Edits to a nanobody against Gallaecimonas beta-lactamase inhibitor (BLIP)

Target, BLIP from Gallaecimonas: MKRWILPFALMAALAGCSKVTLENYDKLSVGMKKADVEALLGKADSCGDAVLKAQSCQWKSGDKTITVQFLGDTVAVYSRAGF

Starting nanobody and first template, numbered sequentially: QVQLQESGGGLVQAGGSLRLSCAASGTTFIPFMMGWYRQAPGKERELVAGIFNSGIATYADSVKSRFTISRDNAKNTVYLQMNSLKPEDTAVYYCAAVLLRGILTSYWGQGTQVTVSS

Backbone model:
């Protein structure tokens, strides 16, 4: 009886969950709210300390990185590497 | 190397005024943001005021109406005019700058002491 197949289905769901994609990167825009960035890309993997309301956050998947830099709660600059 | 140099600190009586200056050197880029933090003994560093390269400014509630931040982009210099000083304003004041050079990078000065006597 293979009742532990539930762990396999869970692993398949994890494999399909990366939101660090060129498609999602292309949906970013200056002025976008931080909450909307997180709805699109998920929770940031890391954020630096805020200095003068400026904060840089990164989303990573393998060698792919999306960097979004916020002023308060809005996107000021964004870039990608490893795509 | 980008360096921030504060000046204008010192000892002043309560109700007095001081003007702090901070010049950024070692770059031709106009800092995206400049501003001031302060740290009193035994307290966490706190934002006092910040100003964008556009001239839009923000202030901590505790210093509104008494402090004015301004900047001269040609000199990469930020100023903090501090009026109606109180003993509670006694702290080391640190200049901060944020530059955008592909990414945002933060820089800090060494600090200048402001002491307000009663």
């Amino acid at each position: 009886m293979k009742r532990w197949i539930l762990p396999f289905a869970l692993m398949a769901a994890l494999a399909g969950c990366s939101k660090v994609t060129l498609e999602n990167y292309d949906k970013l825009s200056v002025g976008m709210k931080k909450a909307d960035v997180e709805a699109l890309l998920g929770k940031a993997d890391s954020c630096g300390d805020a200095v003068l309301k400026a904060q840089s956050c990164q989303w990573k998947s393998g060698d792919k990185t999306i960097t979004v830099q916020f002023l308060g709660d809005t996107v000021a600059v964004y870039s990608r590497a490893g795509f | 190397q980008v360096q921030l140099q504060e000046s204008g600190g010192g000892l002043v009586q309560a109700g007095g005024s001081l003007r702090l200056s901070c010049a950024a050197s070692g770059t031709t880029f106009i800092p995206f943001m400049m501003g001031w933090y302060r740290q009193a003994p035994g307290k966490e560093r706190e934002l006092v005021a910040g100003i964008f390269n556009s001239g839009i400014a923000t202030y901590a509630d505790s210093v509104k109406s008494r402090f004015t931040i301004s900047r001269d982009n040609a000199k990469n210099t930020v100023y903090l005019q501090m009026n109606s000083l109180k003993p509670e304003d006694t702290a080391v004041y640190y200049c901060a700058a944020v530059l955008l050079r592909g990414i945002l990078t933060s820089y800090w000065g060494q600090g200048t002491q402001v002491t307000v006597s009663s």

All structures and binding effects described here are computed predictions rather than measurements.

Trial 1. Editing the binder's CDR3 residue Ile103 to Leu is predicted to destabilize the complex, so the template stands. Ile103 only grazes target Gln69, and the variant cannot be placed on the target with confidence. That faint contact does not explain why an isomeric side chain fares worse.

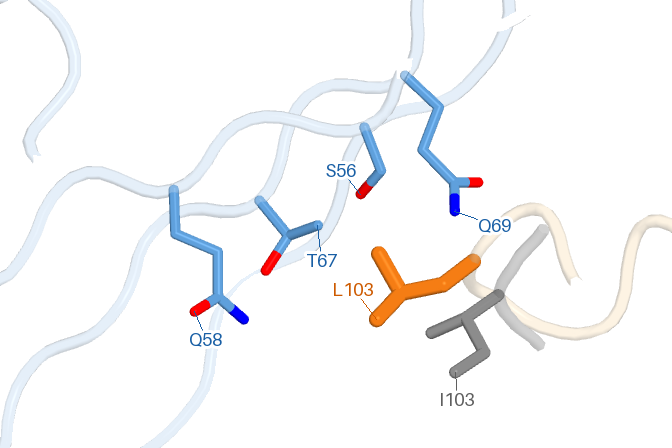
Ile103 to Leu, overlaid on the template's pose near target Ser56 and Gln69, with the old side chain gray, the new one orange and target residues blue. Throughout, dashed lines are the polar contacts of just the one model drawn; the text goes by what most predictions agree on, which may be fewer bonds.

Trial 2. With Gly35 to Lys in CDR1 and Val98 to Trp in CDR3, predicted affinity falls, and neither edit is kept. Gly35 lies just within reach of target Leu52, while Val98 rests against target Val51, Leu52 and Ala54. The variant has no reliable pose; either larger side chain could crowd this nonpolar patch.

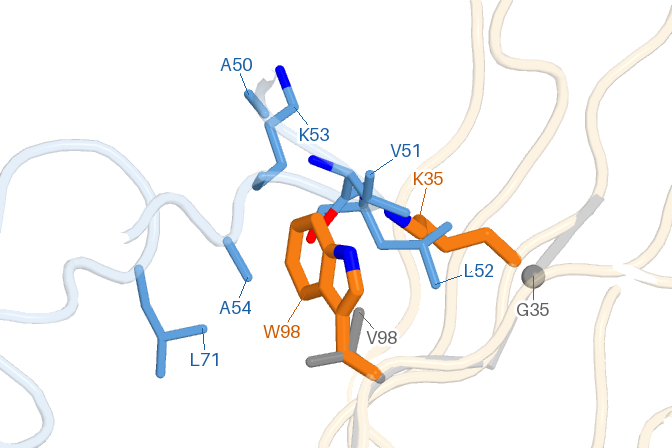
Gly35 to Lys and Val98 to Trp, overlaid on the template's pose beside target Val51, Leu52 and Ala54.

Trial 3. Val98 to Tyr alone lowers predicted affinity and is discarded. Valine's fit against target Val51, Leu52 and Ala54 gives way to an uncertain placement, suggesting that the space suits a compact aliphatic group better than a ring.

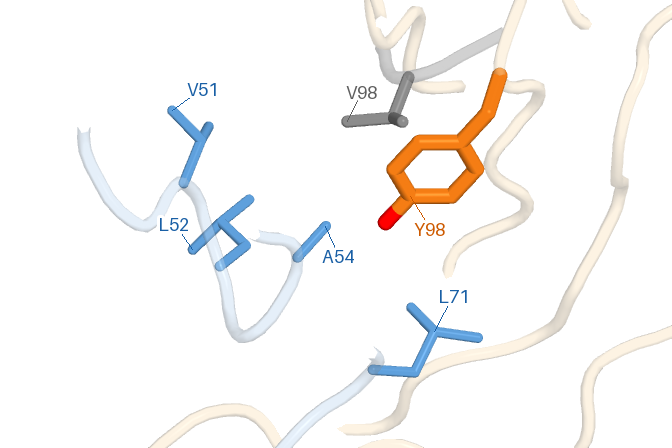
Val98 to Tyr, with target Val51, Leu52 and Ala54.

Trial 4. The CDR1 edits Phe32 to Ile and Met33 to Tyr are together predicted to destabilize the complex, leaving the template unchanged. Phe32 lies against target Leu71 and Met33 against target Leu52. The variant has no dependable pose, and the edits' effects cannot be separated.

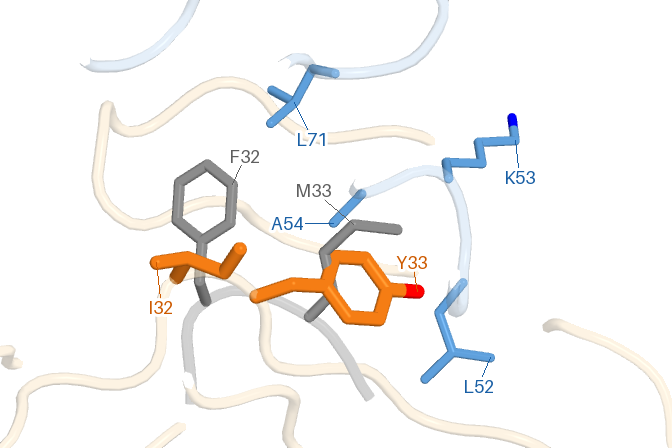
Phe32 to Ile and Met33 to Tyr, with target Leu52 and Leu71.

Trial 5. Predicted affinity is lower with Leu104 to Gly and Ser106 to Tyr, both in CDR3, and the pair is dropped. Leu104 contacts target Gln69 and hydrogen-bonds to it through its backbone, while Ser106 meets target Val51. The variant's pose is uncertain. Glycine may loosen the loop, or tyrosine may be too bulky.

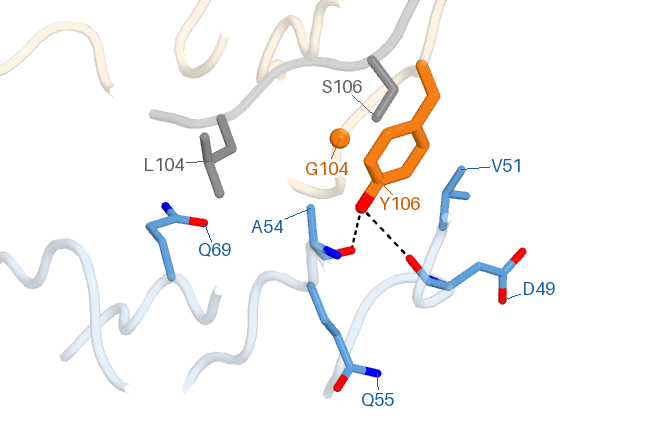
Leu104 to Gly and Ser106 to Tyr, with target Val51, Ala54 and Gln69.

Trial 6. Met33 to Val with Ile103 to Gly is predicted to stabilize the complex, and this variant becomes the template. Val33 keeps the contact with target Leu52, and Gly103 still only brushes target Gln69. Elsewhere, binder Phe32 gains target Ala54, framework Leu47 gains target Leu52, and Leu100 gains target Gln69. Val98 loses target Leu52 and Ala54, and Leu104 loses its backbone hydrogen bond. The smaller residues may let the binder settle differently, but neither can be credited alone.

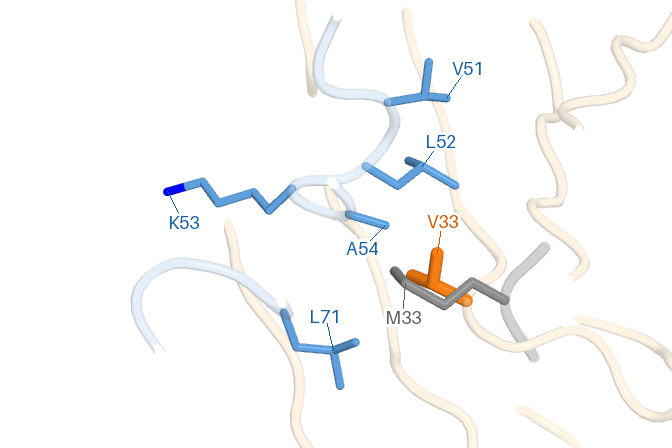
Met33 to Val, with target Val51, Leu52 and Lys53.

Trial 7. Predicted affinity falls with Gly103 to Ala and Leu104 to Phe, so the template is retained. Ala103 has no persistent target contact, and Phe104 meets the same target residues as leucine: Ala54, Gln55, Ser56 and Gln69. Such similar contacts leave the decline unexplained.

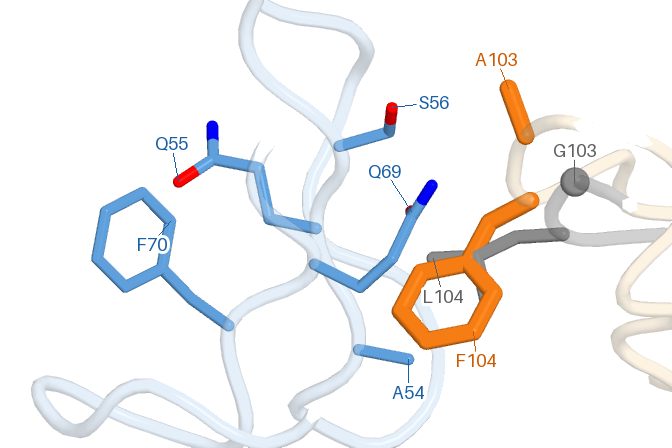
Gly103 to Ala and Leu104 to Phe, with target Ala54, Gln55, Ser56 and Gln69.

Trial 8. Val33 to Tyr with the CDR2 edit Gly50 to Phe is predicted to destabilize the complex greatly, and both are rejected. Val33 presses against target Leu52, and Gly50 just reaches it. No credible pose emerges, perhaps because the added rings take up room that this leucine needs.

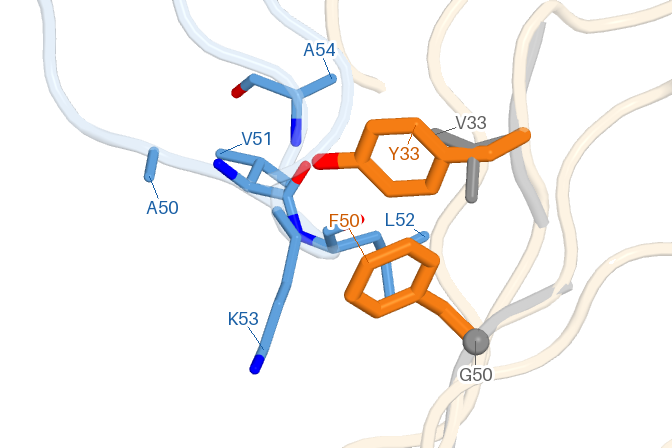
Val33 to Tyr and Gly50 to Phe, overlaid on the template's pose around target Leu52 and Lys53.

Trial 9. For Val98 to Trp alone, predicted affinity is much lower, and the template stays. Val98 contacts target Val51, whereas the tryptophan variant cannot be reliably positioned. As with tyrosine in trial 3, an aromatic side chain seems too large here.

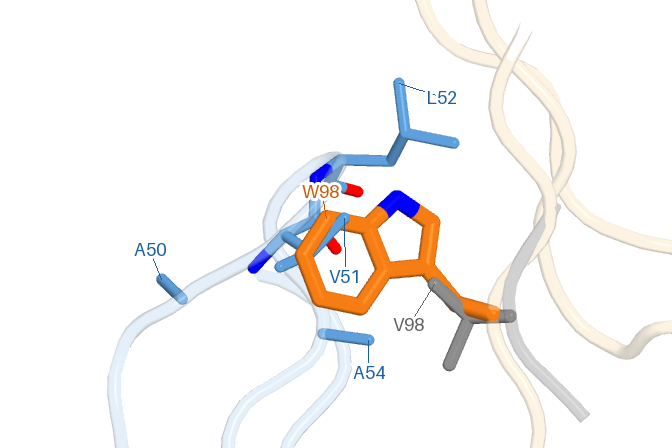
Val98 to Trp, overlaid on the template's pose beside target Val51, Leu52 and Ala54.

Trial 10. Ser106 to Leu makes predicted affinity fall sharply and is not kept. Serine sits against target Val51, but with leucine the pose becomes uncertain. Although leucine matches valine chemically, size appears to matter more, consistent with the tyrosine variant in trial 5.

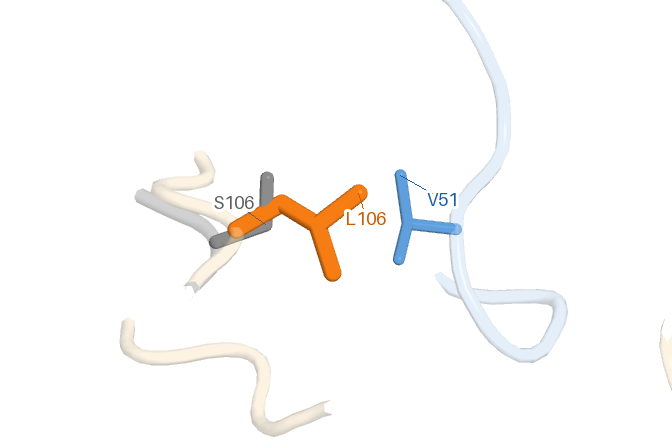
Ser106 to Leu, overlaid on the template's pose beside target Val51.

Trial 11. Gly35 to Tyr with the CDR3 edit Leu100 to Met gives much lower predicted affinity, and the template is unchanged. Gly35 borders target Leu52 and Leu100 contacts target Gln69, while the variant lacks a trustworthy pose. Crowding by tyrosine is plausible, though methionine may contribute.

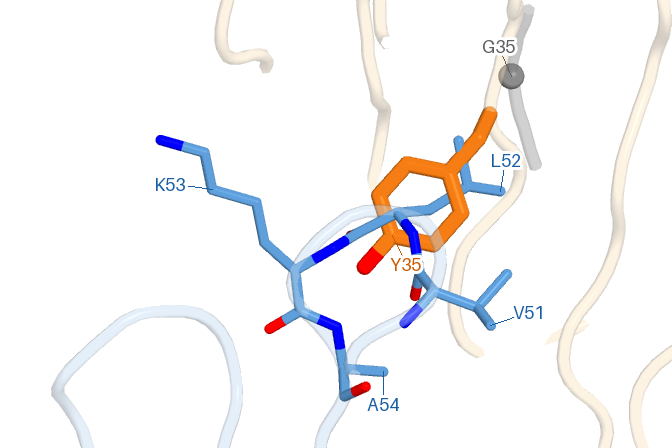
Gly35 to Tyr, overlaid on the template's pose near target Val51, Leu52 and Lys53.

Trial 12. Gly35 to Asn alone is predicted to destabilize the complex strongly and is set aside. Glycine's slight contact with target Leu52 again gives way to an unresolved placement. Together with the lysine and tyrosine variants, this suggests that glycine serves by leaving room for the target leucine.

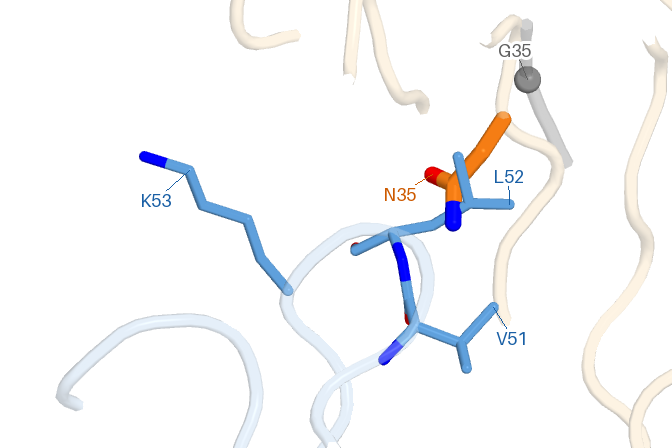
Gly35 to Asn, overlaid on the template's pose near target Val51, Leu52 and Lys53.

Trial 13. With Phe32 to Arg and the CDR2 edit Thr58 to Asp, predicted affinity rises, and the variant becomes the template. Arg32 keeps phenylalanine's contact with target Leu71 but not those with target Ala54 and Ala76. Thr58 scarcely reaches target Lys53, whereas Asp58 lies against it and forms a salt bridge. Binder Val98 regains target Leu52 and Ala54, and Leu104 recovers its backbone hydrogen bond to target Gln69. Leu47 loses target Leu52 and Lys53, and Leu100 loses target Gln69. The charge pair is a plausible source of the gain, although neither edit is tested alone.

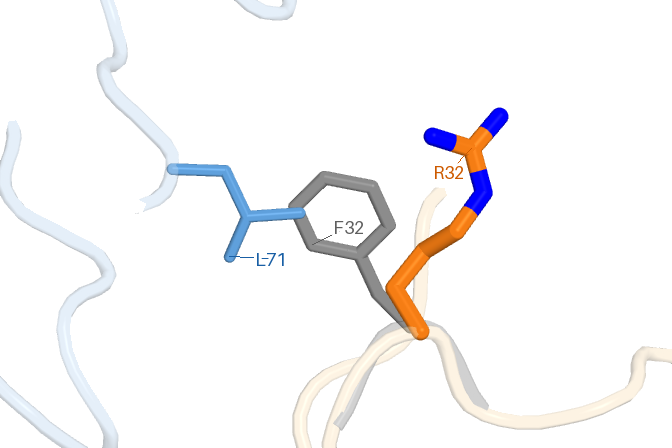
Phe32 to Arg beside target Leu71, with the earlier binder overlaid on the new pose.

Trial 14. Editing the binder's CDR2 residue Phe52 to Gln raises predicted affinity, and the edit joins the template. Phenylalanine hardly touches target Leu71, while glutamine settles against it, perhaps because a flexible side chain fits more easily than a rigid ring. Binder Leu47 regains target Leu52 and Lys53. Leu104 gains target Ala54 but loses target Ala76 and Gln69, including the hydrogen bond, which therefore seems dispensable.

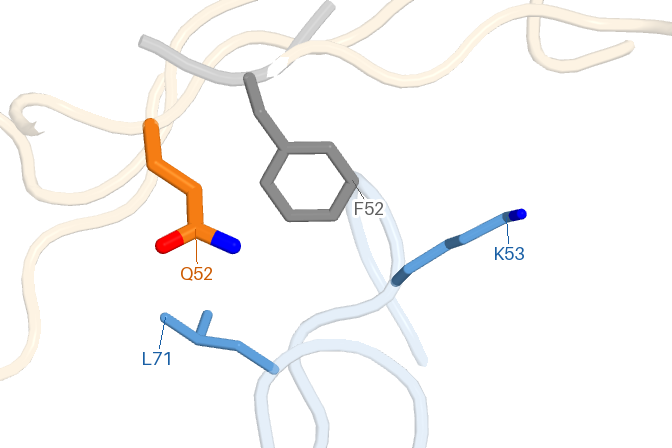
Binder Phe52 to Gln, with target Lys53 and Leu71.

Trial 15. The binder edits Ser54 to Asp, in CDR2, and Leu104 to Phe are predicted to destabilize the complex and are not adopted. Neither serine nor aspartate makes a lasting target contact. Phe104 keeps leucine's contacts with target Ala54 and Gln55 but exchanges Ser56 for Gln69 and Phe70.

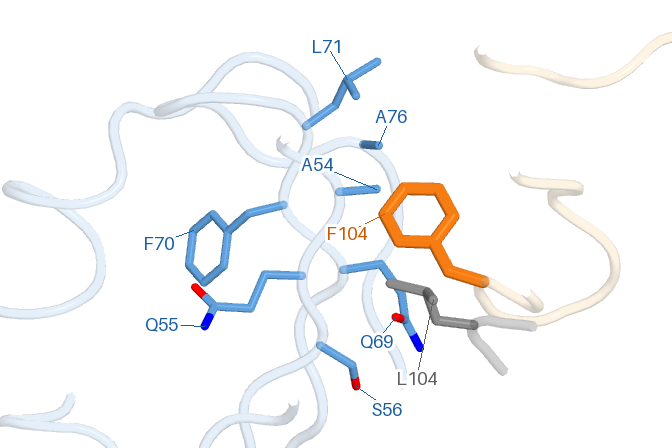
Leu104 to Phe, with target Ala54, Gln55, Ser56, Gln69 and Phe70.

Trial 16. Predicted affinity is lower with Leu104 to Phe alone, so the template holds. The ring again reaches target Gln69 and Phe70 at the expense of Ser56. This edit suffices for a decline, suggesting that leucine fits these strands better even though phenylalanine touches more of them.

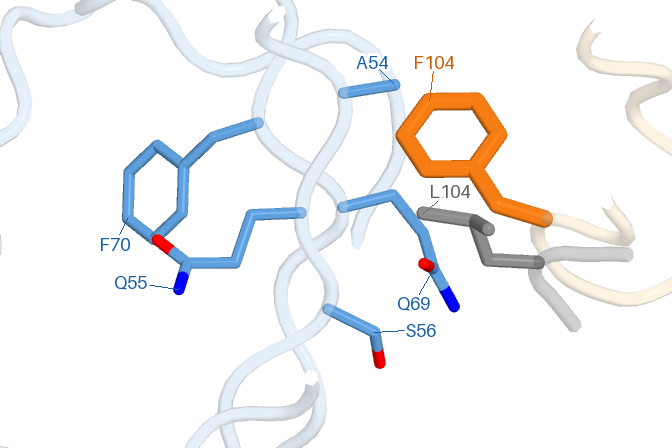
Leu104 to Phe, shown with target Ala54, Gln55, Ser56, Gln69 and Phe70.

Trial 17. When Leu100 to Ile accompanies Leu104 to Phe, predicted affinity falls, and the template is kept. Leu100 spans target Gln69, Leu71 and Val77, whereas Ile100 reaches only Val77. Phe104 behaves as in trial 16 and is unfavorable by itself, so the cost of isoleucine remains uncertain.

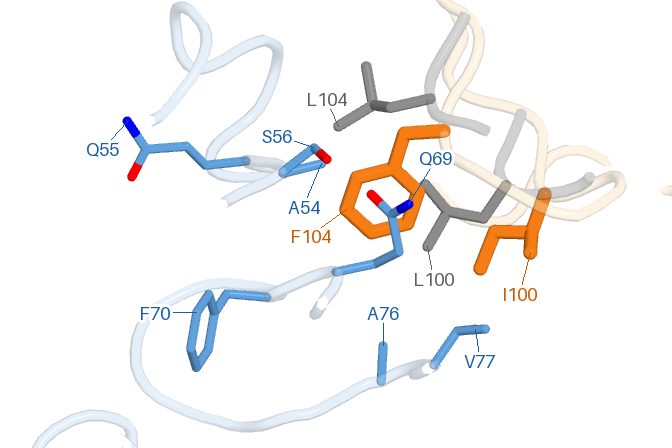
Leu100 to Ile and Leu104 to Phe, with target Ala54, Gln55, Gln69, Phe70 and Val77.

The best design is the template from trial 14, carrying Phe32 to Arg, Met33 to Val, Phe52 to Gln, Thr58 to Asp and Ile103 to Gly. Its predicted affinity is much higher than that of the starting nanobody, and its interface is modelled with confidence.

Final nanobody: QVQLQESGGGLVQAGGSLRLSCAASGTTFIPRVMGWYRQAPGKERELVAGIQNSGIADYADSVKSRFTISRDNAKNTVYLQMNSLKPEDTAVYYCAAVLLRGGLTSYWGQGTQVTVSS

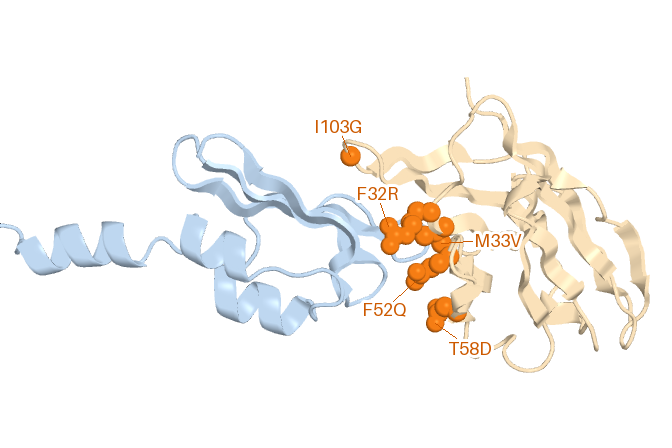
The final complex, with the target pale blue, the binder pale orange and side chains that differ from the start as orange spheres.

The predictions favor a close, largely nonpolar fit around the target loop bearing Val51, Leu52 and Lys53. Binder Val33, Tyr37, Leu47, Ala96 and Val98 surround target Leu52, with Tyr37 also hydrogen-bonding to its backbone, while Val98, Ser106 and Trp108 cover target Val51. The favored binder residues here are compact: glycine at 35, valine at 33 and 98, and serine at 106. An acidic side chain at 58 complements target Lys53.

On the target's strands, the predictions favor flexible binder side chains, Arg32 and Gln52, against Leu71. They also favor binder Leu100 across Gln69, Leu71 and Val77, and binder Leu104 along Ala54, Gln55 and Ser56, next to a glycine at 103. The preferences at 32, 33, 58, 100 and 103 rest largely on paired edits and are less certain. The clearest changes to avoid are a side chain at 35, aromatic rings at 98 or 104, and extra bulk at 106.